Designing a minibinder against mannitol-specific phosphotransferase enzyme IIA

The target is the mannitol-specific phosphotransferase enzyme IIA component from Microbacteriaceae.

Target sequence: MAPTLDELGRLLPDAGIAFDLDFDDRNGVIRHVGGMLVARGSVEASYIAEMLDRERAVSTYVGHGIAMPHGTLGAKDEVLAEGLAFVRLAHPVDWGGESVSVVIGIAARGRRYIALLSQLAAALLDGGRAEALLSAATPSEVRSLLAG

Starting binder: QTLKEIREEIIEEYKEDLKELKKEYKEHKKKNPEVTKDSKKVYKRILQILLEDFRELLREVDDDDDDDDGGDEDEELVRDLREKAEEEADKLQ

Here is the predicted structure of the unmutated complex.
């Protein structure tokens, strides 16, 4: 079941949404998205290394040009508050053999993390909504598409 | 709350999350039959991501319990859940 608009207003404020950024590789994207989570106060800086480590284990590419990087769950002390960061890329980035244009970073811990990942992933089973994220023009539109 | 109780809650939450994801996939497939191949790939990817996260979570709980030798049990559980989830995805052609 997708997150509500009220939850997304808290988890993904306008400052957590960036459009048309450009990077050479997925590690650069992950560092930027992790930096956005740090800047909002959701995670400590060491969480970025955890996100990079987690991506190497099993890629967080979900399909439809979307990846959902997050830290290892053992990084529970580095998560200070739940939060999301959304980046659309100006040019697709290679993501372990897949082409990614939208990246959604996740800060959550414990049992809350599994529920949140599941809710976001279920919303993105809809290829039409995933495709609409590629052309979204405003932060409000992004939140509406993720809310379902 | 004991570590054993926490571990059991994590397992039950994961099973419920898998059940809900399967329900969402069935509903999506019914609404969008022409894209079944693509949505099956997405569903399998989400399962792999959730399974790896679940494996890591169990490992952290087991590491906090010095008397627990459940590492082999966790790997078998993860494998069984993965096999079951992949079987169910194949049935939902």
């Amino acid at each position: 079941m997708a997150p509500t608009l009220d939850e997304l207003g808290r988890l993904l404020p306008d400052a957590g949404i960036a459009f048309d950024l450009d990077f050479d590789d997925r590690n650069g994207v992950i560092r930027h998205v992790g930096g956005m989570l740090v800047a909002r106060g959701s995670v400590e800086a060491s969480y970025i290394a955890e996100m990079l480590d987690r991506e190497r284990a099993v890629s967080t590419y979900v399909g439809h040009g979307i990846a959902m990087p997050h830290g290892t769950l053992g990084a529970k002390d580095e998560v200070l508050a739940e939060g999301l960061a959304f980046v659309r890329l100006a040019h697709p980035v290679d993501w372990g053999g897949e082409s990614v244009s939208v990246v959604i970073g996740i800060a959550a811990r414990g049992r809350r993390y599994i529920a949140l990942l599941s809710q976001l992933a279920a919303a993105l089973l809809d290829g039409g909504r995933a495709e609409a994220l590629l052309s979204a023009a405003t932060p409000s539109e992004v939140r509406s598409l993720l809310a379902g | 709350q004991t570590l054993k109780e926490i571990r059991e809650e994590i397992i039950e939450e994961y099973k419920e999350d898998l059940k809900e994801l399967k329900k969402e996939y069935k509903e999506h497939k019914k609404k969008n039959p022409e894209v079944t191949k693509d949505s099956k790939k997405v569903y399998k990817r989400i399962l792999q991501i959730l399974l790896e996260d679940f494996r890591e979570l169990l490992r952290e709980v087991d590491d906090d319990d010095d008397d627990d030798d459940g590492g082999d049990e966790d790997e078998e559980l993860v494998r069984d859940l993965r096999e079951k989830a992949e079987e169910e995805a194949d049935k939902l052609q």

All structures and binding outcomes here are computed predictions, not measurements.

The first step mutates binder glutamate 13 to lysine, aspartate 17 to threonine, arginine 45 to lysine and isoleucine 46 to arginine. On the target, the original residues respectively form a salt bridge with Arg111, touch Ile114, hydrogen-bond to the Ser59 and Tyr61 backbone, and rest on Ala121. The predicted effect is strongly unfavorable, so the starting design remains the reference, the best so far. The variant cannot be placed reliably. Charge repulsion at target Arg111 and a charge against nonpolar Ala121 are plausible causes.

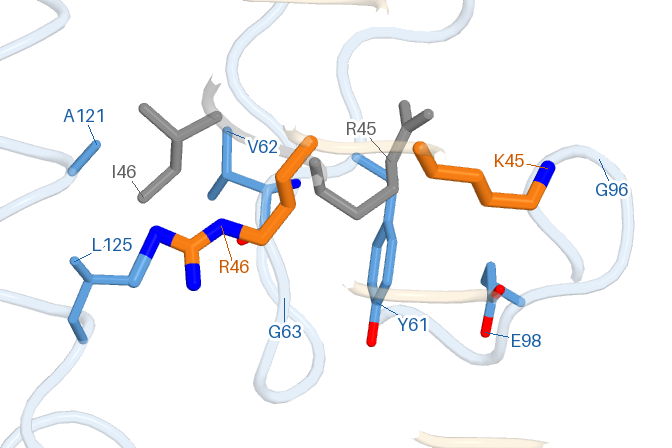
Isoleucine 46 to arginine and arginine 45 to lysine near target Tyr61, Val62 and Ala121, with old side chains gray, new ones orange and target residues blue. Here and below, any dashes link polar atoms that lie close in one sampled model; only those that persist from model to model count as bonds in the text.

Next comes glutamate 60 to arginine, at a residue lying against target Gly74. The variant is predicted to be neither stronger nor weaker, and is set aside. Arginine adds a salt bridge to target Glu50 and hydrogen bonds to Thr72 and the Gly74 backbone, perhaps too exposed to water to matter.

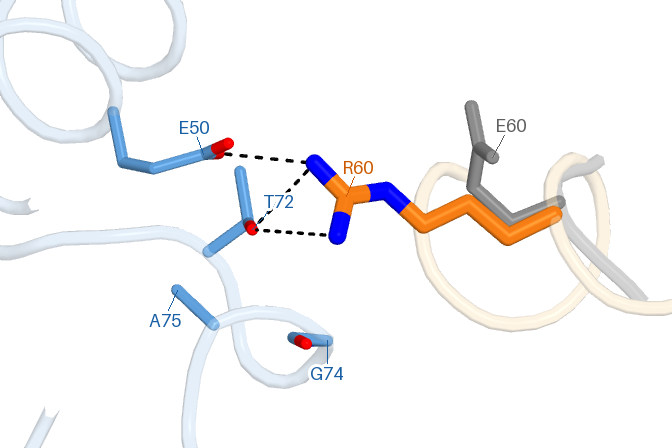
Glutamate 60 to arginine beside target Glu50, Thr72 and Gly74.

The third step changes glutamate 13 to methionine, aspartate 17 to lysine, tyrosine 25 to tryptophan and isoleucine 46 to lysine. The old residues meet target Arg111, Ile114, Leu125 (faintly) and Ala121, respectively. The predicted outcome is a large loss, and the mutations are dropped. Again no dependable complex emerges. Both this variant and the first remove the acid at 13 and put a charge at 46, making these suspects, though neither is isolated.

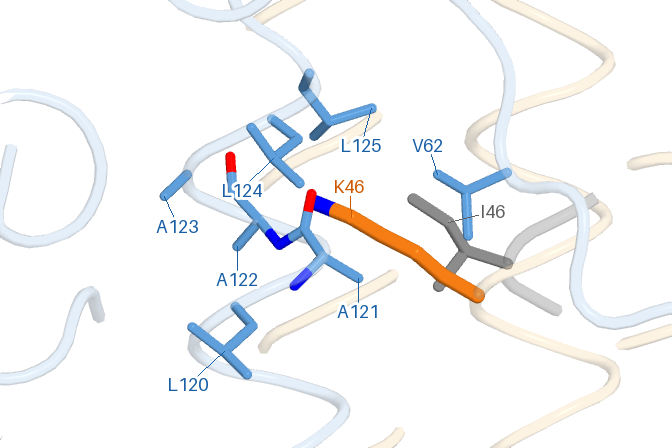
Isoleucine 46 to lysine near target Val62, Ala121 and Leu125.

The fourth step combines glutamate 13 to tyrosine, glutamate 24 to arginine, glutamate 52 to aspartate and aspartate 53 to alanine. Binder Glu13 pairs with target Arg111, Glu24 bonds to the Met1 backbone, and Glu52 touches Arg54, Ala57 and Val58. Binder Asp53 pairs with target Arg54 and hydrogen-bonds to His70 and Tyr113. Here the mutations lower predicted binding and are discarded. Both salt bridges vanish, Asp52 hardly reaches the target, and Ala53 touches only target Tyr113. Polar bonds seem to be lost with little packing in return.

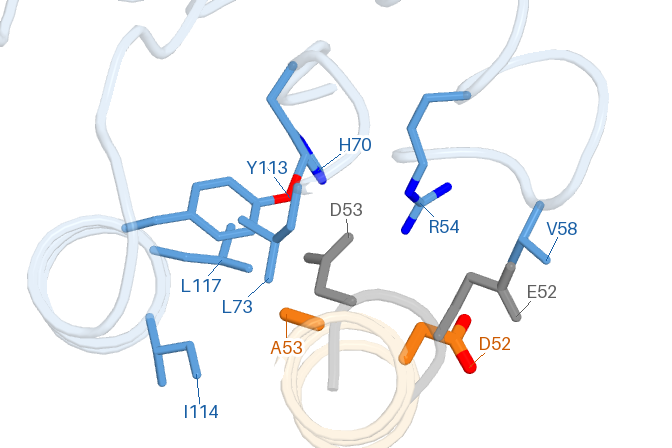
Aspartate 53 to alanine and glutamate 52 to aspartate, facing target Arg54, Val58, His70 and Tyr113.

The fifth step pairs aspartate 17 to asparagine with aspartate 53 to leucine. The first aspartate touches target Ile114, and the second holds the polar network with Arg54, His70 and Tyr113. The variant is predicted to bind more avidly and becomes the reference. Both new residues contact target Ile114, while binder Tyr14, Leu21 and Leu50 gain packing. Leucine may offset the lost bonds by covering nonpolar surface that alanine cannot, though asparagine could share the credit.

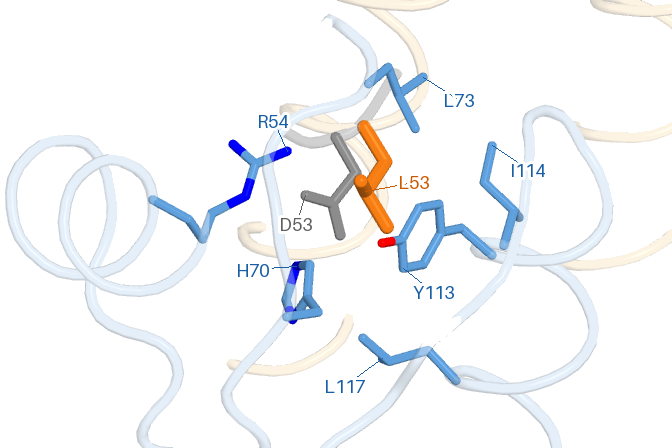
Aspartate 53 to leucine among target Arg54, His70, Tyr113 and Ile114.

The sixth step takes histidine 28 to leucine, arginine 45 to serine, glutamate 56 to glutamine and leucine 57 to phenylalanine. Binder His28 touches target Asp126, and Arg45 bonds to the Ser59 and Tyr61 backbone. Binder Glu56 pairs with target Arg54 and bonds to the Leu73 backbone, while Leu57 touches Leu73, Gly110 and Arg111. The computed call is unfavorable, and the reference stands. Ser45 and Gln56 lose those polar bonds, and Phe57 loses target Arg111, probably outweighing Leu28's added contact with target Leu125.

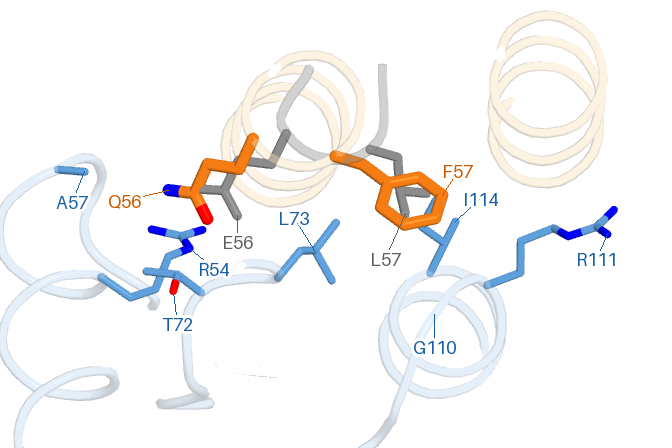
Leucine 57 to phenylalanine and glutamate 56 to glutamine near target Arg54, Thr72, Leu73 and Gly110.

The seventh step mutates tyrosine 14 to histidine, isoleucine 49 to valine and glutamate 56 to arginine. The old residues respectively touch target Ile114, cover Thr60 and Leu117, and pair with Arg54. The variant is the weaker predicted binder and is not kept. His14 only grazes target Ile114, while Val49 retains its packing partners and adds Val62. Arg56 reaches target Asp53 but sits near positively charged Arg54, so repulsion may contribute.

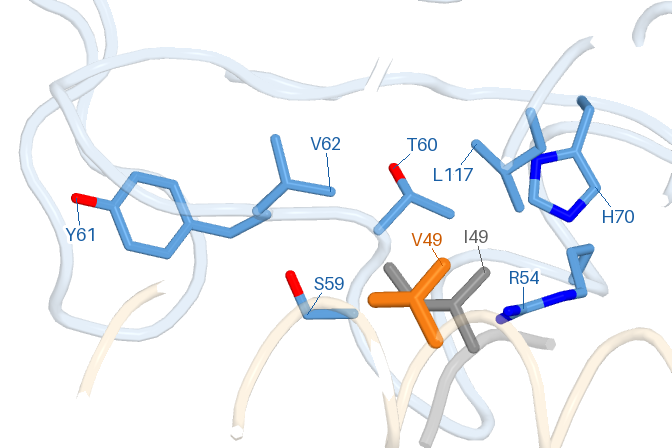
Isoleucine 49 to valine beside target Thr60, Val62 and Leu117.

The eighth step is serine 39 to leucine, where serine just brushes target Leu125. The predicted outcome is an improvement, and the mutation joins the reference. Leucine packs against target Leu125, likely shielding nonpolar surface that small, polar serine leaves open. Binder Arg45 also trades its backbone hydrogen bonds for a salt bridge with target Glu98.

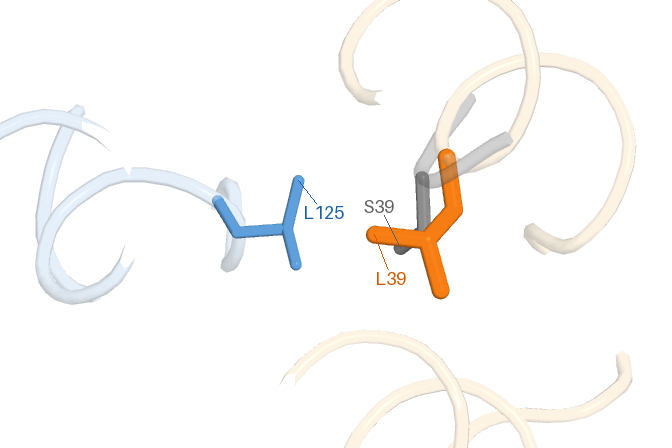
Serine 39 to leucine beside target Leu125.

The ninth step changes aspartate 64 to glycine, at a residue with no lasting target contact. This keeps predicted binding steady and is not adopted. Glycine makes no lasting contact either, which probably explains the result.

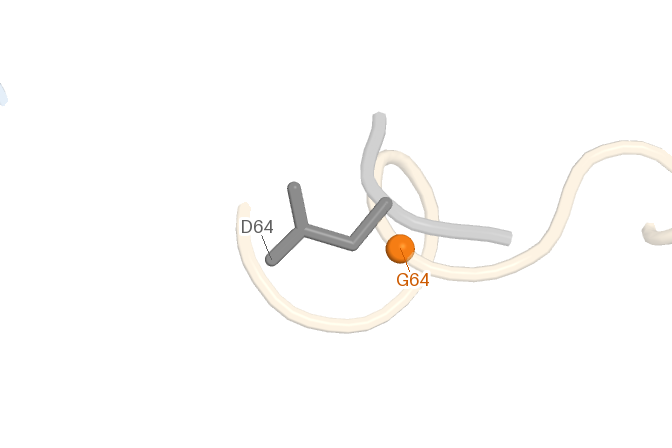
Aspartate 64 to glycine, with no target residue close enough to draw.

The tenth step combines glutamate 20 to glycine, leucine 21 to phenylalanine, valine 42 to phenylalanine and phenylalanine 54 to leucine. Binder Glu20 and Phe54 skim target Met1 and Ile114, respectively, while Leu21 touches Ala122 and Val42 touches His64 and Leu125. The variant is expected to bind more avidly, and all four mutations enter the reference. Phe21 spans target Ala121, Ala122 and Leu125. Phe42 extends across Val62, Gly63, His64, Ala121, Leu124 and Leu125, while Gly20 and Leu54 stay marginal. The rings plausibly fill this largely nonpolar patch better, although neither is tested alone.

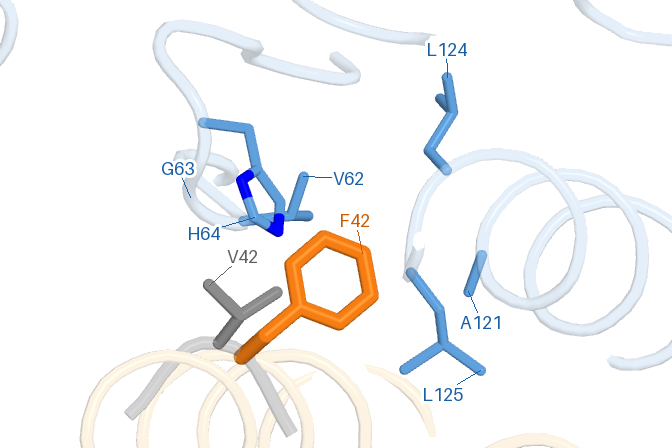
Valine 42 to phenylalanine among target Val62, His64, Ala121, Leu124 and Leu125.

The eleventh step takes asparagine 17 to valine. The asparagine now touches target Ile114 and Ala115 and hydrogen-bonds to Ser118. The predicted effect is unfavorable, so asparagine stays. Valine keeps only the Ile114 contact and cannot bond to the serine hydroxyl, suggesting that this spot rewards a polar group.

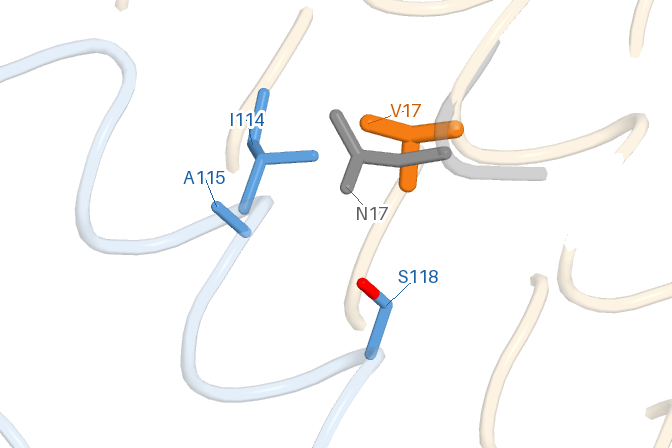
Asparagine 17 to valine near target Ile114, Ala115 and Ser118.

The twelfth step mutates histidine 28 to glutamine, aspartate 38 to glutamate and isoleucine 49 to leucine. Binder His28 touches target Asp126, Asp38 has no steady partner, and Ile49 covers Thr60 and Leu117. The variant is the stronger predicted binder and becomes the reference. Gln28 adds target Leu125 and Leu49 adds Val58, while Glu38 remains unengaged. Broader packing may explain the gain, but no mutation is isolated.

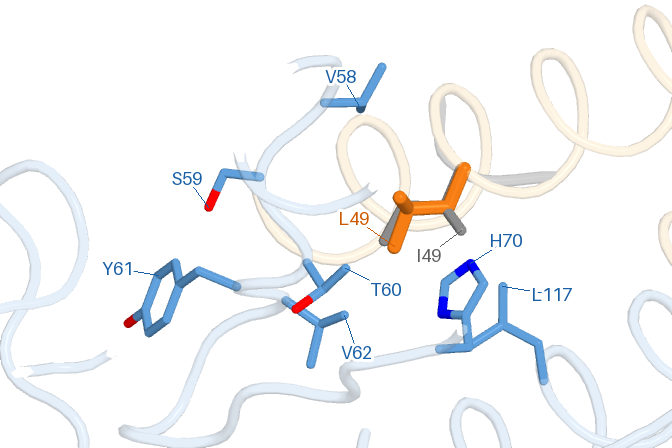
Isoleucine 49 to leucine against target Val58, Thr60 and Leu117.

The thirteenth step changes aspartate 69 to glutamate and glutamate 86 to valine, both in the binder's third helix and without steady target contacts. The computed outcome is essentially no change, and neither is retained. The replacements also make no steady contact, so they presumably have little to influence.

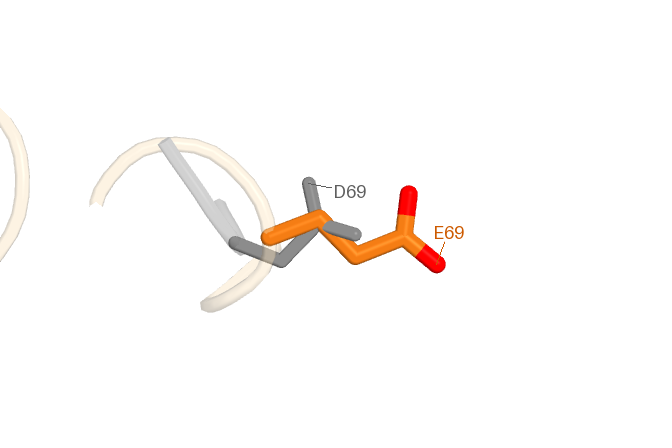
Aspartate 69 to glutamate, with no target residue within drawing range.

The fourteenth step is isoleucine 46 to valine, where isoleucine rests on target Val62 and Ala121. Here predicted binding holds steady, and the reference is unchanged. Valine keeps both contacts, suggesting that the site tolerates a slightly smaller nonpolar residue.

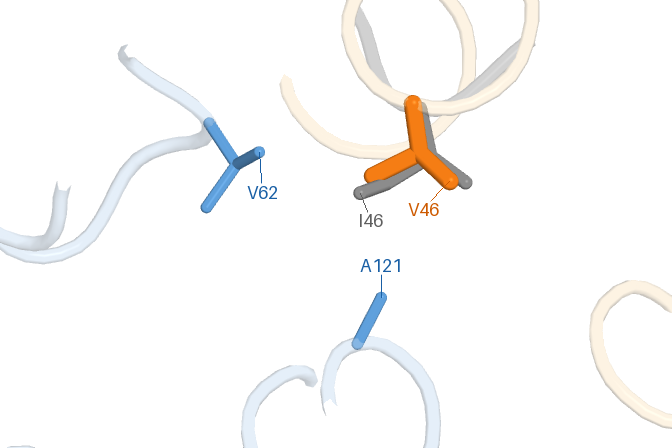
Isoleucine 46 to valine against target Val62 and Ala121.

The fifteenth step takes leucine 39 to tyrosine, at a residue packed against target Leu125. The variant is predicted to bind less avidly, so leucine stays. Tyrosine still touches Leu125, and the contacts offer no clear explanation.

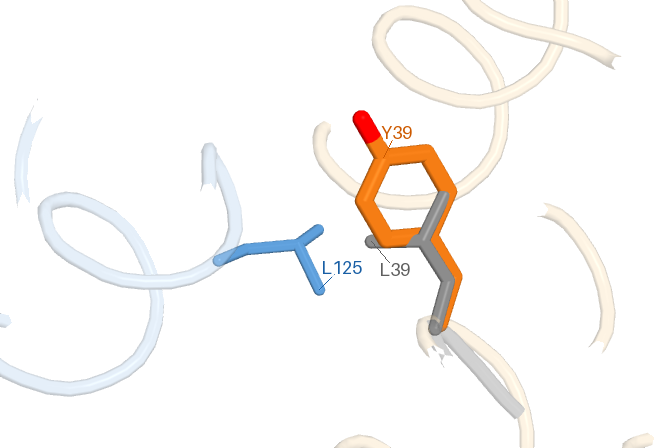
Leucine 39 to tyrosine beside target Leu125.

The best design overall is the reference from the twelfth step, which also carries the mutations of the fifth, eighth and tenth. It is predicted to bind far better than the start, with a confidently modelled interface.

Final binder: QTLKEIREEIIEEYKENLKGFKKEYKEQKKKNPEVTKELKKFYKRILQLLLELLRELLREVDDDDDDDDGGDEDEELVRDLREKAEEEADKLQ

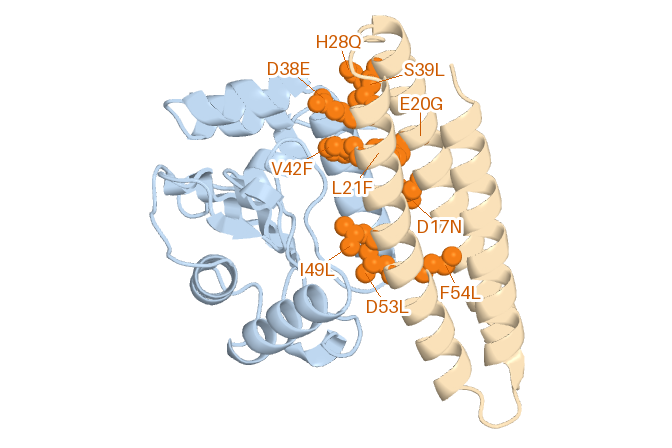
The final complex, with the target pale blue, the binder pale orange and side chains that differ from the start as orange spheres.

The predictions favor broad nonpolar coverage of the target helix from Ile114 to Leu125 and the neighboring Val58 to His64 loop. On the binder, that means phenylalanine at 21 and 42, leucine at 39, 49, 50, 53 and 57, and isoleucine or valine at 46, although several of these are judged only in groups and Leu50 is never varied. Around this core, the favored design has binder Asn17 bonding to target Ser118, Gln28 against Leu125 and Asp126, acids at 13 and 56 facing Arg111 and Arg54, and Arg45 facing Glu98.

The predictions argue against valine at binder position 17 and serine or tyrosine at 39. Less directly, they discourage a positive charge at 46 and removal of the acids at 13 and 56. Extra polar bonds at 60 and the mutations tried at 64, 69 and 86 bring no predicted benefit.